The target was an Hpt domain-containing protein from Oscillospiraceae.

Target sequence: MDRKRLAAGGIDYDSGAARCGSESLYESLLSQYGSCVASPEAIRSLWEAADYEQLKMVVHNLKGTSGNLSIQTVFRLSARAMELLRAQDYTALSQVIPDLEQAQAAALSAIGG

Starting antibody Fv, numbered sequentially along each chain: VH: EVQLVESGGGLIQPGGSLRLSCAASGLILSDYYMSWVRQAPGKGLEWVSVIGSSGRTRYADSVKGRFTISRDNSKNTLYLQMNSLRAEDTAVYYCARFRGPLLSWGQGTLVTVSS VL: DIQMTQSPSSLSASVGDRVTITCQASQDIYIYLNWYQQKPGKAPKLLIYDASNLVTGVPSRFSGSGSGTDFTFTISSLQPEDIATYYCQQDFETPFTFGQGTRLEIK

A model of the two together, with the target as the first chain:
């Protein structure tokens, strides 16, 4: 995988690969990321439906998986979103959701390319 | 028992070059991420560079373009080639096994850059 | 770059005291925070990795906790051999950065 392309998608290859102990294992886990987490479209749909309970579950999984794989932009936005969901601050959350959708799409595109 | 032994430090003038070595025993360097970390006298720790098991490298911005990390698998030895040295490069240089955490540290070698 | 801020910068305590050192990251680093002990003239030694995991062979009086941006290192009952400088370090995002250190002394 191309480290510059991954960095553009908010992914720190050297952090993730070192944590895994193997570059090939890390790349394998990255290639599975999209099947383990919600798509940008799924996040948007849950937000538009005001399904905050399911959105909380989805964002929680996204935060944990992105954190473990050093997908840092997604991790930070999902951590912020989780904080706002727990606080029931849906006005502030409305500002974060579009950025999270964009970050997730960028991460998936960087891994896929 | 893992041992890492740094060598090659010394006194050098600004603009000079120096190559540090880290001889390893008890592990095969090419199986691991390896890192250089430095500590200016009386100061804290600063990450310098990492080399991955595939040979991929990464550098701190402060040394990028001047320092080169490498290894010789036949000698089980890690290197840091330091060019265009500056006074702020004065430090004890440690090699360590890197897994995120810095495991198995050497005892360090002192580099002094002074006019 | 992620900046790591330790508090306090120095600390004096008596044998048997509970010692607490904090580390704050400028951005969320999840759990990827490590603690090192460095005795004078020696290389650093890893004590705790991933915020709370004690390295095998490290005495149980040492512990760590936290996630996100706020992390705590604790010595439950200070011993004379614990005189050292303690560093936190994040390994979540390159460049991997250290706190400025906390010098611990015995009264």
């Amino acid at each position: 995988m191309d480290r510059k392309r991954l960095a553009a998608g908010g992914i720190d290859y050297d952090s993730g690969a070192a944590r895994c102990g193997s570059e090939s294992l890390y790349e394998s886990l990255l290639s599975q990321y999209g099947s383990c987490v919600a798509s940008p479209e799924a996040i948007r749909s849950l937000w538009e439906a005001a399904d905050y309970e399911q959105l909380k579950m989805v964002v929680h999984n996204l935060k944990g998986t992105s954190g473990n794989l050093s997908i840092q932009t997604v991790f930070r936005l999902s951590a912020r979103a989780m904080e706002l969901l727990r606080a029931q601050d849906y006005t502030a959350l409305s500002q974060v959701i579009p950025d999270l959708e964009q970050a997730q799409a960028a991460a998936l595109s960087a891994i896929g390319g | 028992e893992v041992q890492l032994v740094e060598s090659g430090g010394g006194l050098i003038q600004p603009g000079g070059s120096l190559r540090l070595s880290c001889a390893a025993s008890g592990l095969i360097l090419s199986d691991y991420y390896m890192s250089w970390v430095r500590q200016a006298p009386g100061k804290g720790l600063e990450w310098v560079s990492v080399i991955g098991s595939s040979g991929r490298t990464r550098y701190a911005d402060s040394v990028k373009g001047r320092f080169t990390i490498s290894r010789d698998n036949s000698k089980n030895t890690l290197y840091l080639q330091m060019n265009s040295l500056r006074a702020e490069d004065t430090a004890v240089y440690y090699c360590a096994r890197f897994r995120g955490p810095l495991l198995s540290w050497g005892q360090g070698t002192l580099v002094t850059v002074s006019s | 770059d992620i900046q790591m801020t330790q508090s306090p910068s120095s600390l004096s305590a008596s044998v048997g005291d509970r010692v607490t050192i904090t580390c704050q990251a400028s951005q969320d680093i999840y759990i990827y925070l490590n603690w090192y002990q460095q005795k004078p003239g020696k290389a650093p030694k890893l004590l705790i990795y991933d915020a709370s995991n004690l390295v095998t062979g490290v005495p149980s009086r040492f512990s760590g906790s936290g996630s996100g941006t706020d992390f705590t290192f604790t010595i439950s009952s200070l011993q004379p051999e614990d005189i050292a400088t303690y560093y936190c370090q994040q390994d979540f995002e390159t460049p991997f950065t250290f706190g400025q250190g906390t010098r611990l002394e015995i009264k």

All structures and changes in binding described here came from computation, and none was measured.

According to the prediction, light-chain Y30->F left the first candidate about as good at holding the target as the starting design. The tyrosine, in CDR-L1, lay against target G67 and F75, and phenylalanine did the same. A glycine leaves an open patch on a helix where a flat ring can settle, so the ring probably mattered more than its hydroxyl. The starting design remained the parent.

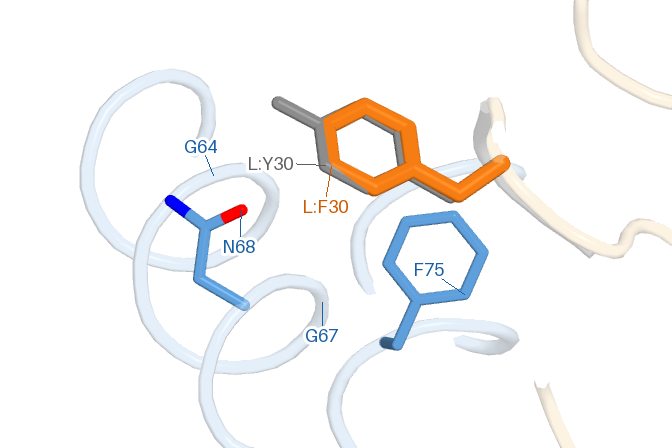
Light-chain Y30->F near target G64, G67, N68 and F75, with the old side chain in gray, the new one in orange and the target's residues in blue. The close-ups each come from a single predicted structure, whose polar contacts are dashed; the description keeps to bonds found in a majority of the models.

Light-chain D28->E and Y32->I, made together in CDR-L1, lowered the predicted affinity sharply. In the parent, D28 rested against target F75 and hydrogen-bonded to R76 through its backbone, while Y32 leaned on target R19 and hydrogen-bonded to N68. The candidate could not be placed reliably on the target, so there were no new contacts to compare. A short, branched isoleucine may have been a poor replacement for a ring lying along an arginine, but the longer acid could also have contributed. Neither substitution was kept.

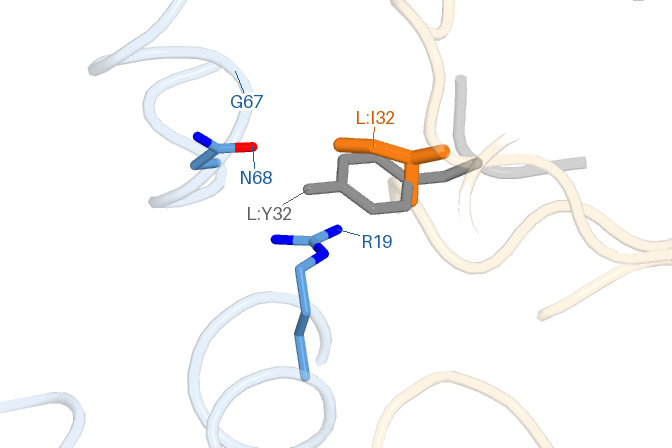
Light-chain Y32->I, with target R19, G67 and N68.

Following light-chain Y30->H, the modelled complex was less stable than the parent's. Histidine touched the same target residues as tyrosine, G67 and F75, so the contacts did not explain the loss. Its smaller, more polar ring may have covered that patch less well in this setting. The tyrosine stayed.

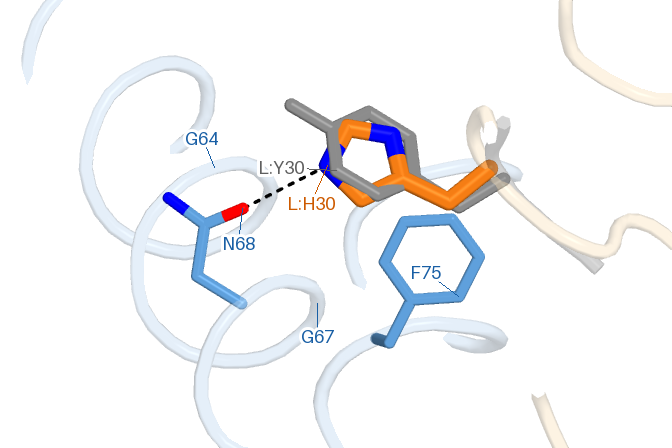
Light-chain Y30->H, with target G64, G67, N68 and F75.

Applied to the same parent, light-chain D28->A was predicted to be roughly neutral for binding. Alanine gave up the packing against target F75 but preserved the hydrogen bond to target R76, which came from the backbone and needed no particular side chain. The carboxylate seemed to add little here, and the parent was unchanged.

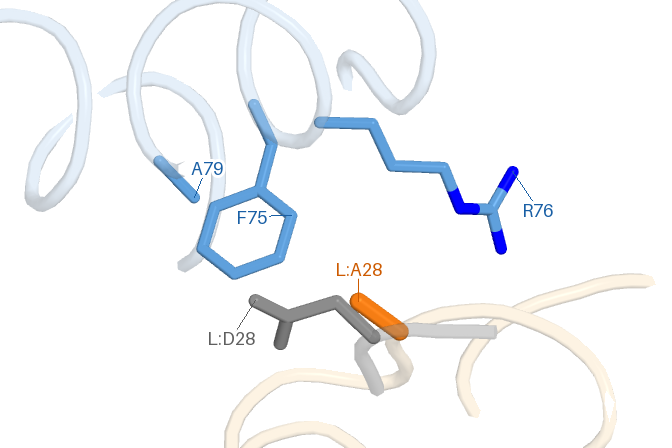
Light-chain D28->A, with target F75, R76 and A79.

Light-chain D91->S, in CDR-L3, made the binder better at holding the target in the prediction. The aspartate had formed a salt bridge with target R19 and backbone hydrogen bonds to S15 and R19. Serine retained only the backbone bond to R19. Elsewhere in the light chain, D28 gained a salt bridge with target K63 and Y30 reached G64, while Q27 lost its packing on target R76, E93 its packing on Q72, and T94 its backbone bond to D12.

A salt bridge is not automatically worth having, because a carboxylate pays heavily to shed its water. A small neutral side chain may have avoided that cost, or allowed the loops to settle differently. This candidate became the parent.

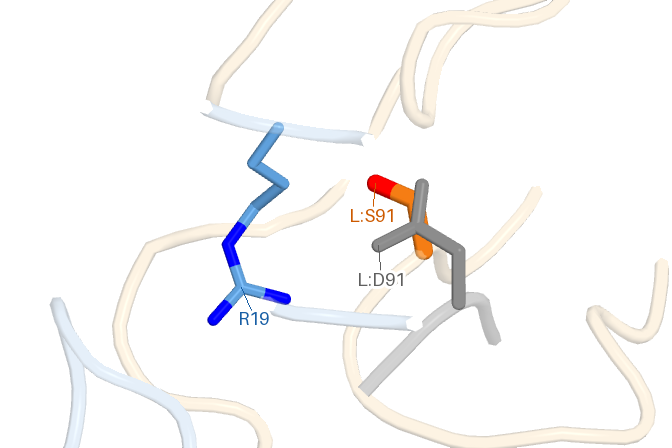
Light-chain D91->S, with target R19.

Light-chain Y30->H, now made alongside S91, kept the computed affinity about where it was. In this parent the tyrosine lay on target G64 and F75. Histidine instead lay on G67 and F75 and hydrogen-bonded to target N68, and heavy-chain R58 picked up a salt bridge with target D12. These polar contacts may have offset the smaller ring, which would explain why the same substitution had fared worse earlier. It was not carried forward.

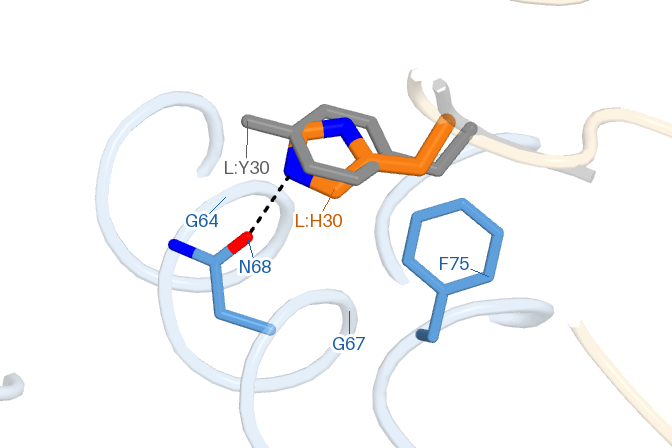
Light-chain Y30->H, with target G64, G67, N68 and F75.

After heavy-chain D31->G, in CDR-H1, the complex was predicted to be less stable. Both aspartate and glycine only grazed target G21, so direct contacts offered no explanation. Glycine gives a backbone extra freedom, and one possibility was a looser loop around the nearby heavy-chain Y33. The parent kept D31.

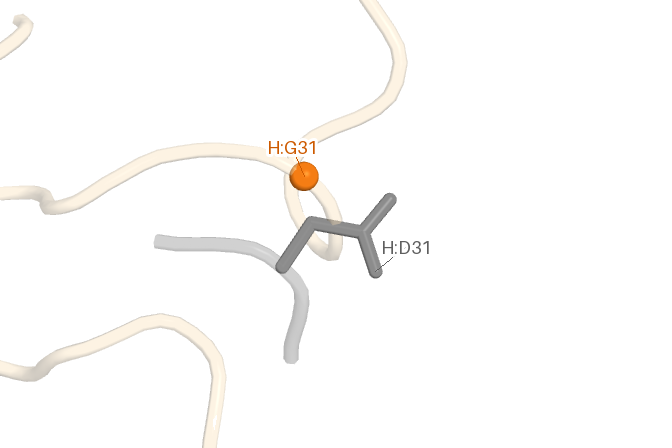
Heavy-chain D31->G, with no target residue close enough to be drawn.

The pairing of heavy-chain S53->T with light-chain Y32->F was predicted to benefit binding. In CDR-H2, S53 had been at the very edge of contact with target E23, and threonine brushed both G21 and E23. Light-chain F32 preserved the tyrosine's packing against target R19 and N68 but lost its hydrogen bond to N68.

That bond was evidently dispensable in this combination, and the ring looked like the useful part of the residue. Threonine's extra methyl might also have steadied its loop. Neither substitution was tested alone, so the gain belonged to the pair, and both passed into the new parent.

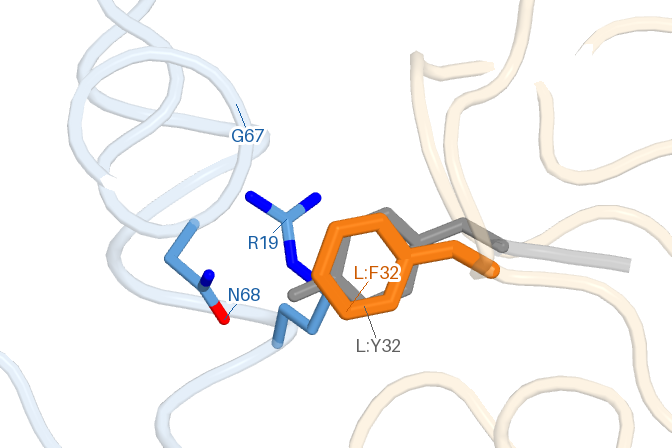
Light-chain Y32->F, with target R19, G67 and N68.

With heavy-chain S54->Y and light-chain Y30->I, the prediction was a binder much worse at holding the target. Heavy-chain S54 had hydrogen-bonded to target E23, and light-chain Y30 had covered target G64, G67 and F75. No trustworthy arrangement of the complex emerged for the candidate. One substitution put a bulky ring in place of a small hydrogen-bond donor, and the other removed a flat ring from a glycine-rich helix face. Either could have done the damage, and both were dropped.

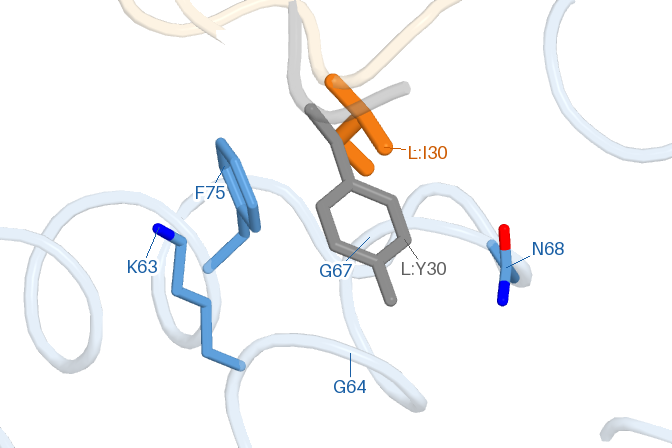
Light-chain Y30->I, with target K63, G64, G67, N68 and F75.

Heavy-chain R56->F together with light-chain F92->S cut the expected affinity substantially. R56, in CDR-H2, had formed a salt bridge with target D14, although it also pressed against the like-charged target R3. Phenylalanine packed on R3, D14 and E23, removing the repulsion but leaving a nonpolar ring among charges. In CDR-L3, F92 had spread over target G67, Q72 and F75. Serine lost all of that packing, and the backbone hydrogen bonding moved from target R19 to S15 and Q72.

Smaller gains and losses appeared elsewhere in both chains. The missing aromatic cover and the missing salt bridge were both plausible causes, and the parent stood.

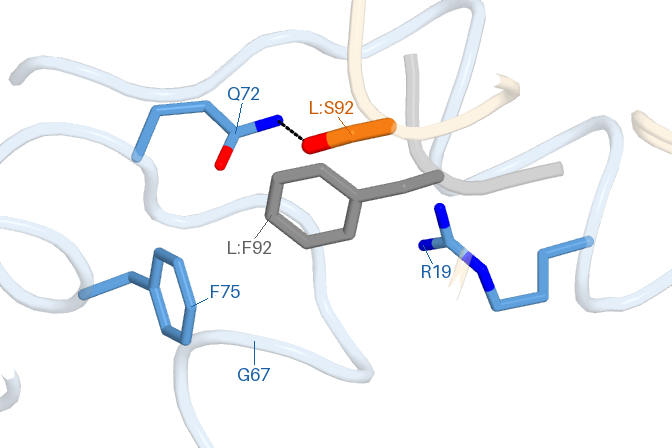
Light-chain F92->S, with target R19, G67, Q72 and F75.

Following heavy-chain Y33->F, in CDR-H1, the modelled complex was more stable. The tyrosine had packed on target A17, A18 and G21, and phenylalanine extended this to S22 and E23. Heavy-chain T53 now hydrogen-bonded to target E23 through both backbone and side chain, and heavy-chain S54 packed against the same glutamate. In exchange, heavy-chain R56 lost its packing on target R3, light-chain D28 its salt bridge with K63, and light-chain Y30 its contact with G64.

The tyrosine hydroxyl had bonded to target E23 in the starting design, but no longer did so in the parent. Removing it probably let the ring sit more snugly on the small target residues and left CDR-H2 room to engage E23. This candidate became the parent.

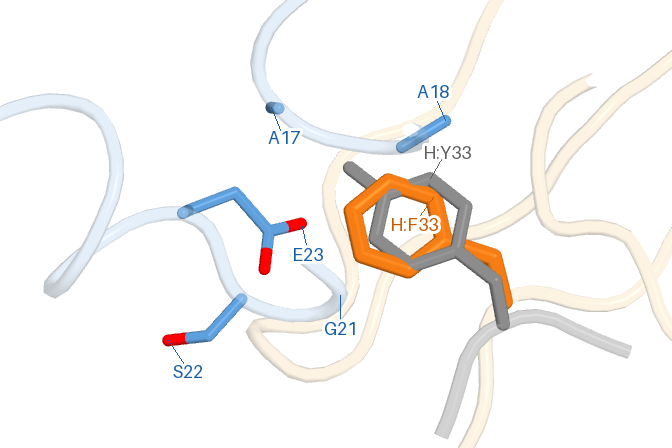
Heavy-chain Y33->F, with target A17, A18, G21, S22 and E23.

Applied together, heavy-chain S54->Y and R56->M were predicted to be strongly detrimental to binding. Tyrosine kept the backbone bond and packing with target E23 but lost the serine's side-chain hydrogen bond. Methionine gave up the arginine's packing on target Y13 and lay against D14 and E23, with a backbone bond to E23. Across the interface, light-chain Q27 and D28 lost their hold on target R76, suggesting that the whole Fv had shifted.

Both candidates containing heavy-chain Y54 had now fared badly, as had both lacking R56, but always with a second substitution present. This acidic patch seemed to prefer polar partners, although the blame could not be divided. Neither change was kept.

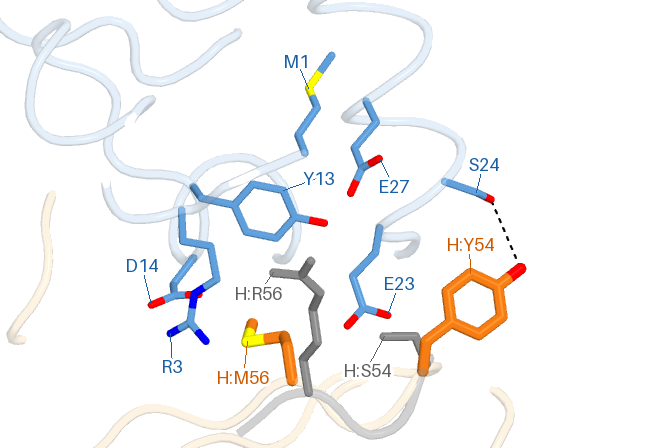
Heavy-chain S54->Y and R56->M, with target M1, R3, Y13, D14, E23, S24 and E27.

According to the prediction, light-chain Y30->F made this parent no better or worse at holding the target. Phenylalanine kept the packing on target G67 and F75 and lost the contact with K63, while light-chain S91 gained a backbone bond to target S15. As in the starting design, the hydroxyl appeared to matter little. The parent retained Y30.

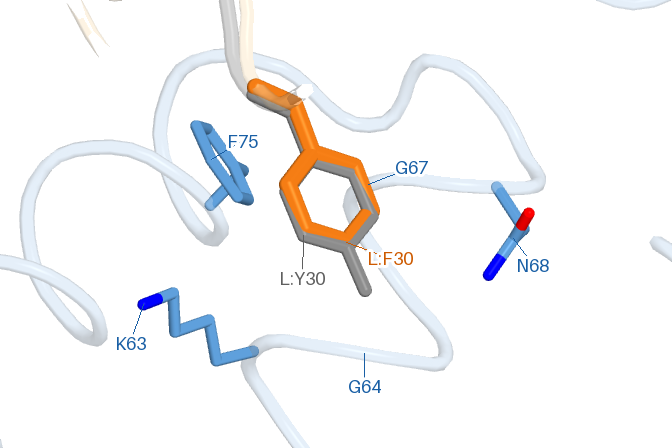
Light-chain Y30->F, with target K63, G64, G67, N68 and F75.

Light-chain S91->L lowered the computed affinity by a large margin. Leucine made the same backbone bond to target R19 as serine and added no packing of its own. The changes lay elsewhere: heavy-chain T53 lost its backbone bond to target E23, S54 its packing on E23, and R56 its packing on Y13. Contacts returned between heavy-chain R56 and target R3, light-chain D28 and target K63, and light-chain Y30 and target G64.

Those shifts undid much of the rearrangement seen with heavy-chain F33. With serine ahead of both aspartate and leucine, the position seemed to suit a small neutral residue, leucine's bulk perhaps disturbing how the loops sat together. Serine stayed.

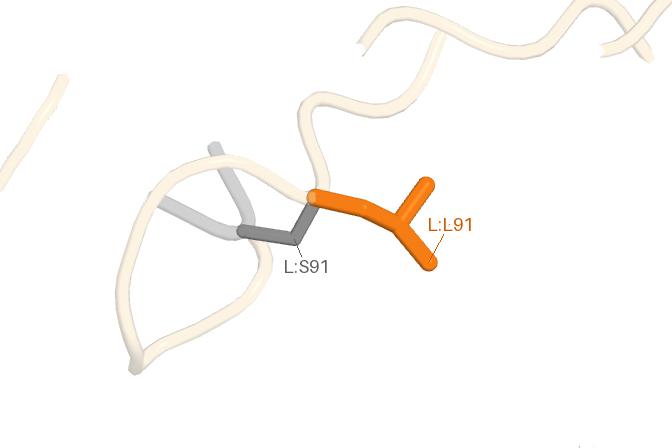
Light-chain S91->L, with no target residue close enough to be drawn.

Following heavy-chain R99->K, in CDR-H3, the predicted complex was less stable. Arginine had hydrogen-bonded to the backbone of target A18 and R19 and packed on G21, whereas lysine only packed on target C20. Light-chain Q27 also lost its contacts with target R76, among other shifts. Since the charge was conserved, the likely difference was the guanidinium group, whose spread of donors can reach neighbouring backbone carbonyls near the end of a helix. The parent kept R99.

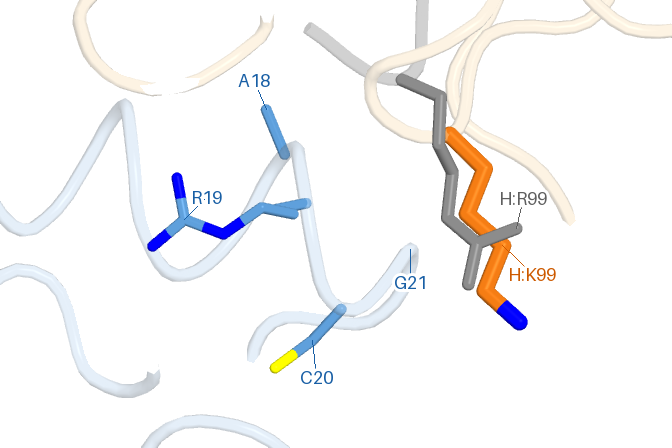
Heavy-chain R99->K, with target A18, R19, C20 and G21.

The best design overall therefore carried heavy-chain Y33->F and S53->T with light-chain Y32->F and D91->S. It was predicted to bind far better than the starting design, through a confidently modelled interface.

Final design: VH: EVQLVESGGGLIQPGGSLRLSCAASGLILSDYFMSWVRQAPGKGLEWVSVIGTSGRTRYADSVKGRFTISRDNSKNTLYLQMNSLRAEDTAVYYCARFRGPLLSWGQGTLVTVSS VL: DIQMTQSPSSLSASVGDRVTITCQASQDIYIFLNWYQQKPGKAPKLLIYDASNLVTGVPSRFSGSGSGTDFTFTISSLQPEDIATYYCQQSFETPFTFGQGTRLEIK

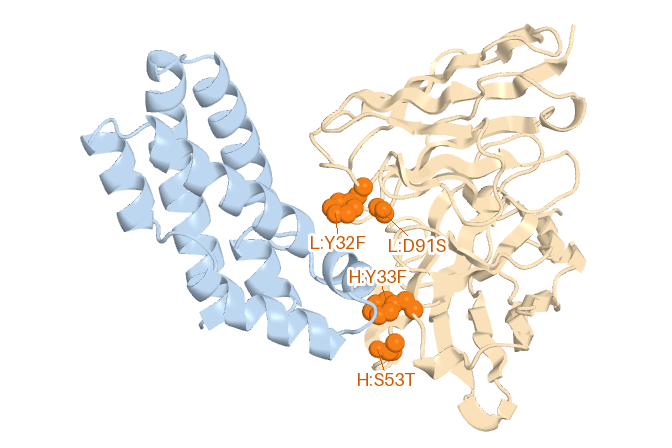
The whole final complex, with the target in pale blue, the binder in pale orange and the side chains that differ from the start as orange spheres.

Taken together, the predictions favored aromatic rings over the target's small helical residues. Phenylalanine suited heavy-chain 33, over target A17, A18 and G21, and light-chain F92 and Y30 covered the patch around target G67 and F75. At light-chain 30, phenylalanine served as well as tyrosine, while histidine depended on the setting. Light-chain 32 appeared to need a ring against target R19 and N68, but no hydroxyl.

The favored polar contacts came from heavy-chain T53 and S54, small hydroxyl residues around target E23, and from heavy-chain R99 against the backbone of target A18 and R19. Light-chain 91 did best small and uncharged, even at the cost of a salt bridge, while light-chain 28 tolerated alanine. Heavy-chain R58 against target D14, light-chain E93 against R76 and light-chain T94 against D12 also contributed to the interface but were never varied.

The predictions argued against leucine at light-chain 91, lysine at heavy-chain 99 and glycine at heavy-chain 31. Less firmly, because the evidence came only from paired substitutions, they discouraged a bulky ring at heavy-chain 54, a nonpolar replacement for heavy-chain R56, and removal of the rings at light-chain 30, 32 and 92.